# Substitutions in a nanobody designed against ribosomal protein bS20

The target was small ribosomal subunit protein bS20 from a Chloroflexota bacterium.

Target sequence: MALSNQAKKRVRQNKKSEDHNRTLRSRLSRSIRLVFQAIDDKDEKANDLIKDAQSNLDRAAKKNIIHKNKAARTKSRIDKYLNKSK

Starting nanobody (VHH), numbered sequentially along the chain: QVQLVETGGGLVQAGGSLRLSCAASGRTISDYSMAWFRQAPGTEREFVALIDDGGSTYYADSVKGRFVISRDNDKNMAYLQMNSLKSEDTAIYYCGAIRFLAGGPDIDADDVDYWGQGTQVTVSS

Folding the sequences together gives this model.
């Protein structure tokens, strides 16, 4: 028996969701790396990048891309890293 | 800011085992993903193994079942147990630390923030 239209739609949606989540993880990882680089370089953009990264972490946790505890730890790491570099 | 030093390399006969150690200093590695890469002459650095900050492990297909990555955050160490060594495992092995990895095994050398100097592993017949 051929797959139902509902079954075909679920397969297509699952693949799209997996590709989207991979893209979100890559973008999040890059966003956080840029924050640490900007702090190391004492770049004036660091505060703007931190604000963006905090939003990205919160959004990723809401979407279950990362666990909320990992998001909270990462925000704390960024704050501690910034204060230590002063 | 993180310094990594690999030890445990050397000459070993095919079928033998080696354990590589990566000692980190400067900062604790507990929030870092830790990885091993290797480079044979004339090739690019090749991903070998990764252990993320939650303890999940990932391996290149060429080493699955033979190599085991581990970490000891209290000692600030990462390890690579290499069993059933083959001549094609001959390479310089590099420890790497990654400040943040959201997840998944798609890692290349550009994702690594800190590298060690490398340790030579030579597998003879």
């Amino acid at each position: 028996m051929a797959l139902s239209n509902q079954a075909k739609k679920r397969v297509r949606q699952n693949k799209k969701s997996e590709d989207h989540n991979r893209t979100l993880r890559s973008r999040l990882s890059r966003s956080i790396r840029l924050v640490f680089q900007a702090i190391d370089d004492k770049d004036e953009k660091a505060n703007d990048l931190i604000k963006d990264a905090q939003s990205n972490l919160d959004r990723a946790a809401k979407k279950n891309i990362i666990h909320k505890n990992k998001a909270a730890r990462t925000k704390s790491r960024i704050d501690k890293y910034l204060n230590k570099s002063k | 800011q993180v310094q990594l030093v690999e030890t445990g390399g050397g000459l070993v006969q095919a079928g033998g085992s080696l354990r590589l150690s990566c000692a980190a200093s400067g900062r604790t590695i507990s929030d870092y993903s830790m990885a091993w890469f290797r480079q044979a002459p004339g090739t690019e650095r090749e991903f070998v193994a990764l252990i993320d900050d939650g303890g999940s492990t990932y391996y290149a297909d060429s080493v699955k079942g033979r190599f085991v990555i581990s970490r000891d955050n209290d000692k600030n160490m990462a390890y690579l147990q290499m069993n059933s060594l083959k001549s094609e495992d001959t390479a310089i092995y590099y420890c790497g630390a990654i400040r943040f990895l959201a997840g998944g095994p798609d890692i290349d050398a550009d994702d690594v923030d800190y590298w060690g100097q490398g340790t030579q592993v030579t597998v003879s017949s």

However plausible they look, all the structures and binding effects described here were predicted by computation, and none was measured.

## CDR3 against the target helices

The first mutant, F100L in the binder's CDR3, came out behind the starting design in the prediction. F100 had rested against target L28, S29, I32, K70 and T74, bridging two helical stretches far apart in sequence. With leucine, the nanobody could not be placed reliably. Leucine is still hydrophobic, so the site probably needed the size or flat shape of the ring as well.

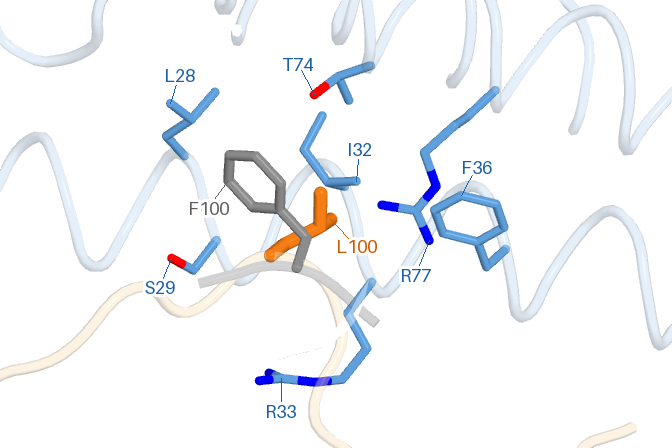
F100L overlaid on the earlier pose near target L28, I32 and T74, with the old side chain in gray, the new one in orange and target residues in blue. Throughout, dashed lines are the polar contacts of just the one model drawn; only those that persist from model to model count as bonds in the text.

D113K, near the end of CDR3, had lower predicted affinity than the starting design, which remained the current lead. The aspartate had formed a salt bridge with target R33, and the lysine mutant had no well-defined binding mode. Reversing the charge presumably turned an attraction into a repulsion.

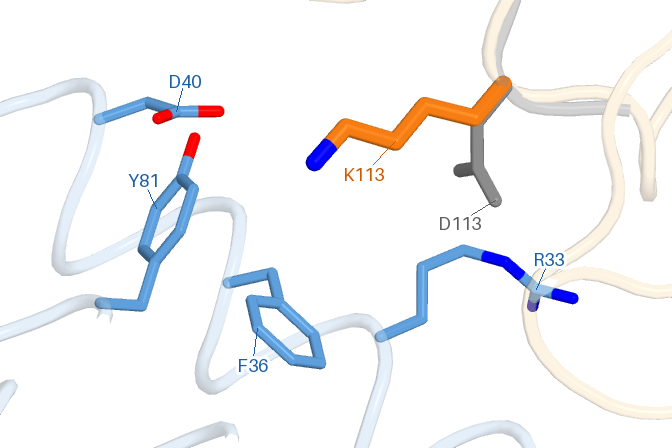
D113K overlaid on the earlier pose, with target R33, F36, D40 and Y81.

R99I, also in CDR3, was predicted to destabilize the complex. The arginine had lain against target F36, paired its charge with D40 and made a backbone hydrogen bond with R77. The mutant's placement was uncertain, but a short, branched, uncharged side chain could not have kept the salt bridge, which is a likely part of the cost.

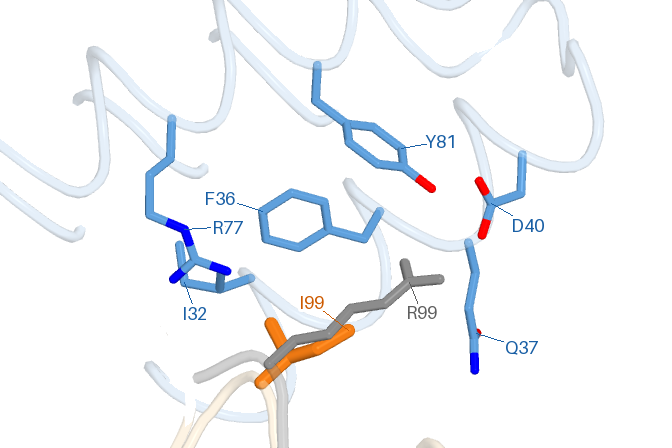
R99I superimposed on the earlier pose beside target F36, D40 and R77.

Predicted affinity fell with A102R in the middle of CDR3. The alanine had sat against target R25 and made a backbone hydrogen bond with S29. No dependable complex emerged with arginine, which probably brought too much bulk to a close approach, along with a positive charge beside R25.

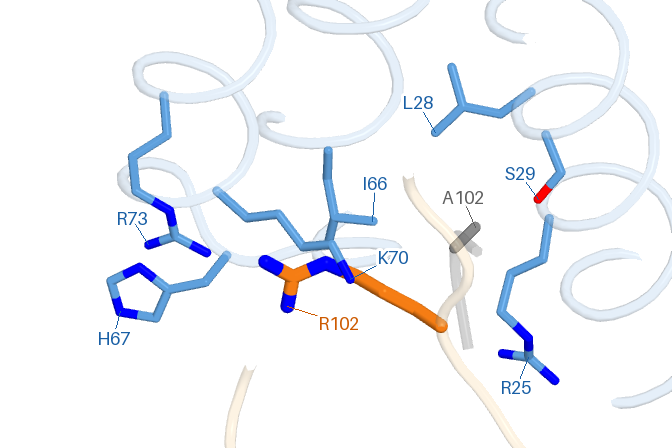
A102R set on the earlier pose among target R25, L28, S29 and I66.

The mutant F100D/L101G/A102R came out behind the current lead in the prediction. It removed the ring at 100, made the chain more flexible where L101 had a backbone hydrogen bond with target K70, and again replaced the alanine next to target R25. Its binding mode was unresolved. A102R had been unfavorable alone, but the shares of the other substitutions could not be separated.

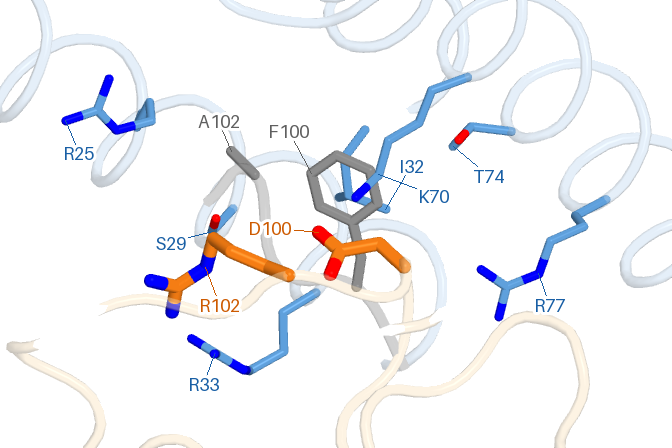
F100D and A102R overlaid on the earlier pose, with target R25, S29, I32 and K70.

## Binder aspartates facing target R22, K70 and R73

D106W, further along CDR3, lowered the predicted affinity. D106 had formed a salt bridge with target R22, and the tryptophan mutant found no convincing position on the target. An indole can stack on an arginine, but there was no sign that this made up for the lost charge pair.

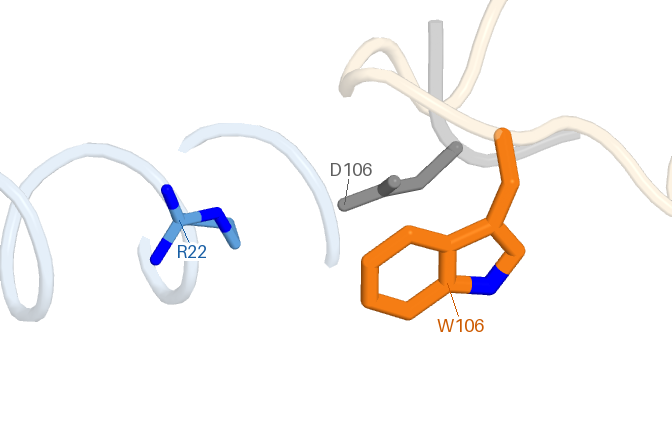
D106W superimposed on the earlier pose next to target R22.

A tyrosine at the same position, D106Y, was likewise predicted to destabilize the complex. Again target R22 lost its acidic partner, and again the model was too uncertain to assign new contacts. The missing charge, the added bulk or both could have been responsible.

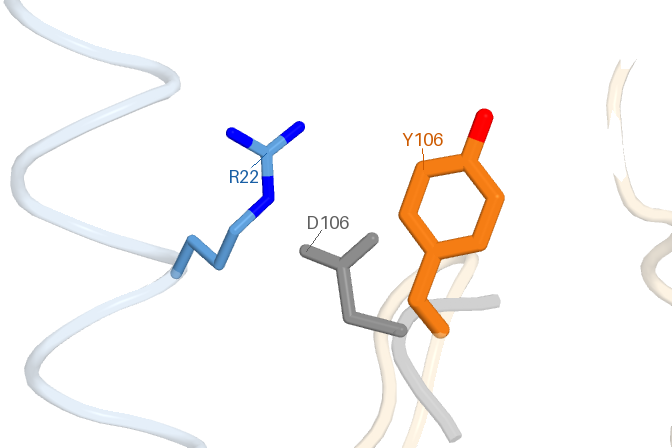
D106Y beside target R22.

In CDR2, D53Q left the predicted affinity about unchanged and was not carried forward. The aspartate had formed salt bridges with target K70 and R73, whereas the glutamine hydrogen-bonded to R77 in a shifted pose. Binder D31 gained a salt bridge with target K84, while binder S33 gained a hydrogen bond and I98 a backbone hydrogen bond to target R77. These new contacts may have offset the loss.

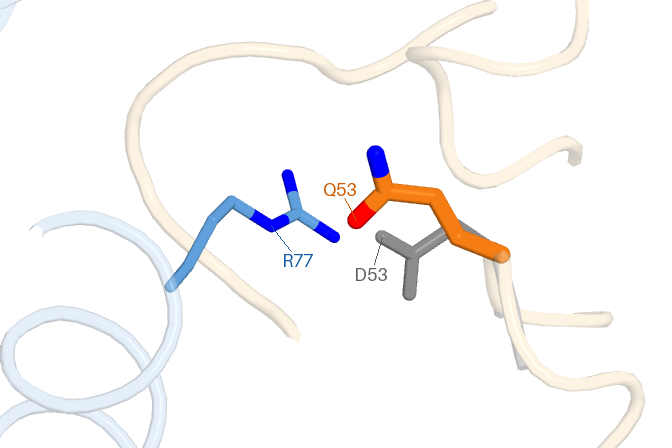
D53Q and target R77, with the old binder overlaid on the new pose.

## The middle of CDR3 and target R25 to F36

A102V fell behind the current lead in the prediction. Where alanine had fitted against target R25 and made a backbone hydrogen bond with S29, valine gave no trustworthy arrangement. Valine adds no charge, so together with A102R this suggested that there was little room at the position.

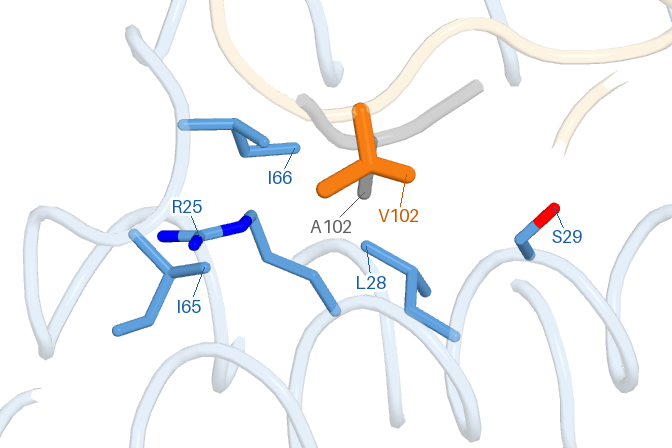
A102V among target R25, L28, S29, I65 and I66.

Predicted affinity was also lower for S33A/R99L/A102P. Binder S33, in CDR1, had made no persistent contact, but R99L removed the charge that paired with target D40, and proline constrained the backbone beside target R25 and S29. The mutant could not be positioned with confidence. The earlier results made both CDR3 substitutions reasonable suspects, although neither was tested alone.

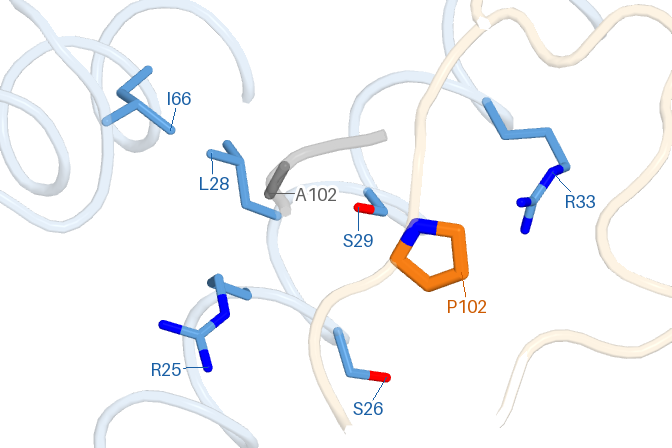
A102P overlaid on the earlier pose near target R25, L28 and S29.

F100I/G103I/D106G came out about level with the current lead in the prediction and was not kept. The nanobody shifted, leaving I100 against target R25, I66 and K70, with a backbone hydrogen bond to K70. Position 103, which as glycine had only grazed target R25, now lay against S29, I32, R33 and F36 and made a backbone hydrogen bond with R77.

G106 lost the salt bridge to target R22 and merely brushed R77. Binder D111 gained a salt bridge and a backbone hydrogen bond with target K70, while binder K64 came close to the like charge of target K84. I103 covered part of the surface vacated by the phenylalanine, which may explain why losing the ring was tolerated here.

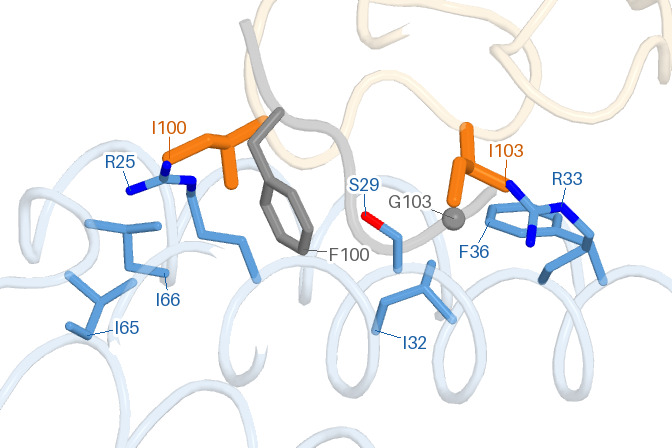
F100I and G103I with target R25, I32, F36 and I66, the old binder being overlaid on the new pose.

## CDR1 and CDR3 along the target's basic surface

D31F in CDR1 was predicted to destabilize the complex. The aspartate had leaned on target R77, and with phenylalanine the binding mode became indeterminate. A small acidic residue probably suited the surroundings of target R73 and R77 better than a large hydrophobic ring.

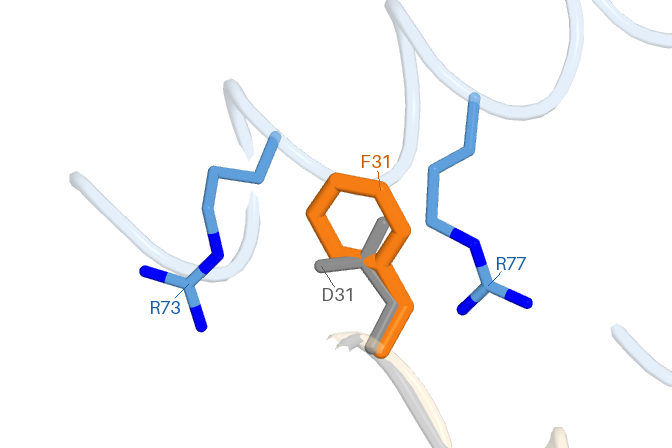
D31F set on the earlier pose beside target R73 and R77.

R27H/L101N/G104S came out far ahead in the prediction and became the current lead, so subsequent mutants carried all three substitutions. In CDR1, R27 had made only glancing contact with target Y81, and H27 had no steady partner. In CDR3, N101 kept the backbone hydrogen bond with target K70 and added a hydrogen bond to S29. S104 settled against target R25, where glycine had made no lasting contact.

The pose shifted as well, giving binder A102 a backbone hydrogen bond with target R25 and binder D111 a salt bridge with target R30. A better polar fit along this helix and less positive charge facing a basic target could both have helped, but no single substitution could be credited.

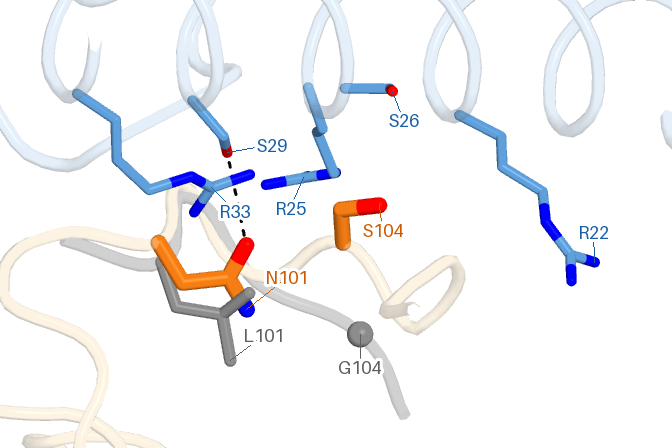
L101N and G104S with target R22, R25, S26, S29 and R33.

## The cleft at target I32 and T74 and its charged rim

F100Y had much lower predicted affinity than the new current lead. The tyrosine still lay against target S29, I32, K70 and T74 and even hydrogen-bonded to T74, but it lost the phenylalanine's contact with L28 and its backbone hydrogen bond with R33. Binder D31 and D53 both lost salt bridges with target R73, and binder A102 lost its backbone hydrogen bond with target R25, although D31 gained one with target R77. Accommodating the hydroxyl apparently disturbed the fit across the interface, so the new hydrogen bonds were a poor trade.

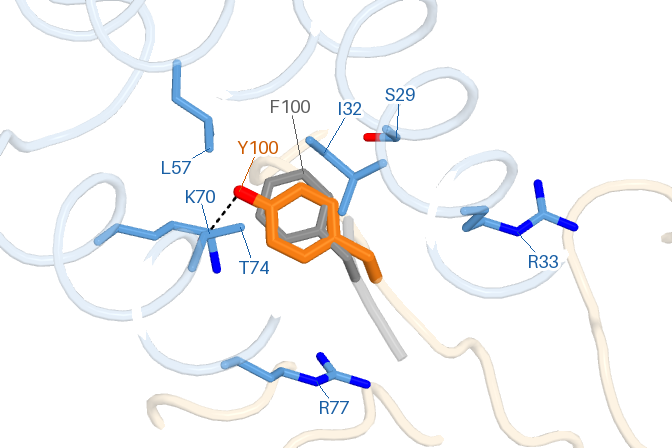
F100Y among target S29, I32, K70 and T74.

F100L, now made in the current lead, was predicted to destabilize the complex severely. The ring's fit against target L28, I32 and T74 gave way to an ill-defined binding mode, as it had in the starting design. The added polar contacts evidently had not made the phenylalanine dispensable.

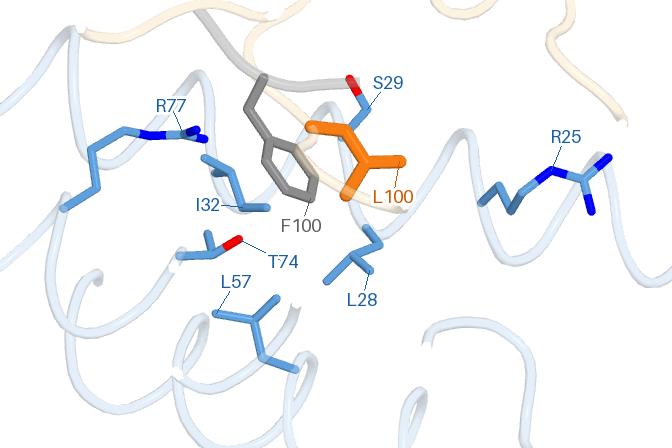
F100L with target L28, S29, I32, L57 and T74.

The CDR2 mutant D53T came out far behind in the prediction. The salt bridges with target K70 and R73 disappeared, and the threonine scarcely reached K70. D53Q had also removed the charge, but in a different background and with new contacts in return. Losing the carboxylate therefore seemed costly when nothing replaced its interactions.

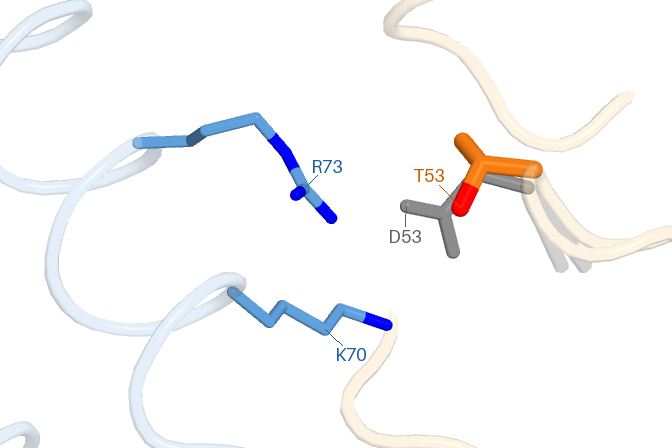
D53T facing target K70 and R73.

With R99E in CDR3, predicted affinity was far lower. The arginine had still engaged target F36, D40 and R77, whereas the glutamate mutant yielded no reliable pose. An acid here would be expected to repel D40, and the results with isoleucine and leucine were also consistent with a need for a long, positive side chain.

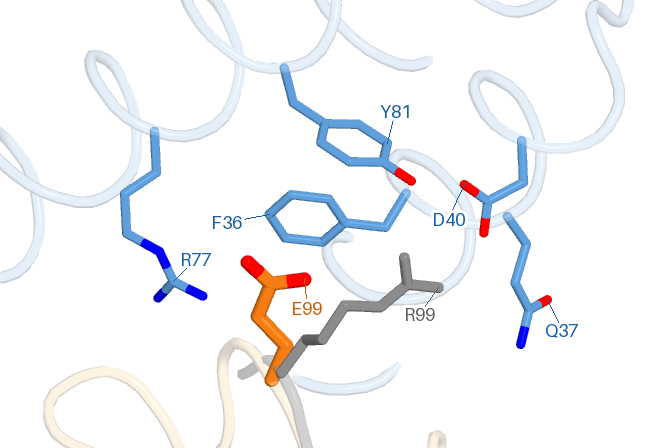
R99E overlaid on the earlier pose near target F36, D40, R77 and Y81.

## The edge at target R30 and R33

D111H in CDR3 was predicted to stabilize the complex and became the current lead. The aspartate had formed salt bridges with target R30 and R33 while also resting against R33. The histidine kept only the packing against R33. An imidazole can stack on an arginine and costs less to desolvate than a carboxylate, but the contacts alone did not explain the gain.

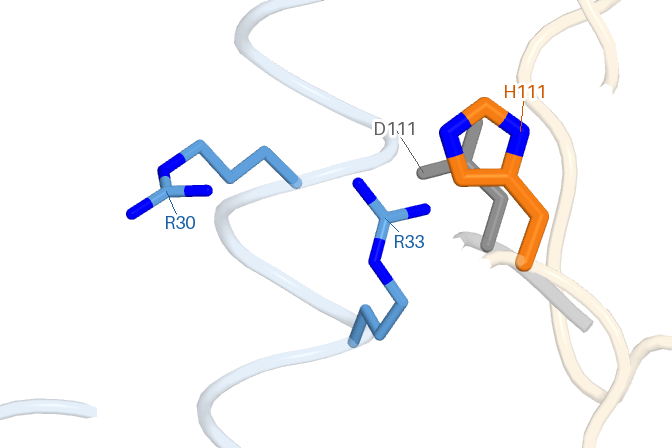
D111H beside target R30 and R33.

## The interface as a whole

The best design carried R27H/L101N/G104S/D111H. It came out far ahead of the starting nanobody in the prediction, and its interface was modelled with confidence.

Final sequence: QVQLVETGGGLVQAGGSLRLSCAASGHTISDYSMAWFRQAPGTEREFVALIDDGGSTYYADSVKGRFVISRDNDKNMAYLQMNSLKSEDTAIYYCGAIRFNAGSPDIDADHVDYWGQGTQVTVSS

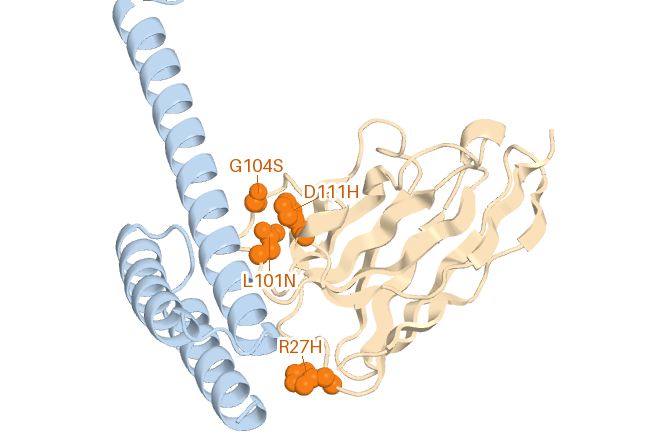
The whole final complex, with the target in pale blue, the binder in pale orange and the side chains that differ from the start as orange spheres.

Against this target, the predictions favored an interface built on binder positions 99 to 102. Arginine at 99 paired with target D40, lay against F36 and hydrogen-bonded to R77 and Y81. Phenylalanine at 100 fitted among target L28, S29, I32, K70 and T74. Asparagine at 101, which arrived together with H27 and S104, hydrogen-bonded to target S29 and K70. A small alanine at 102 sat against target R25 and L28, with backbone hydrogen bonds to R25 and S29.

Around that core, the predictions favored aspartates at binder positions 31 and 53, facing the basic patch of target K70, R73 and R77. An acid was not preferred beside every arginine, since histidine did better at 111 against target R33. Binder D106 and D113 were retained, although their early salt bridges were not among the final contacts.

The predictions argued against leucine or tyrosine at 100, larger residues at 102, aliphatic or acidic residues at 99, aromatic rings at 31 or 106, lysine at 113, and removing the charge at 53 without compensation. Giving up F100 or D53 was tolerated only when the nanobody shifted and found other contacts, and even then predicted affinity was no higher.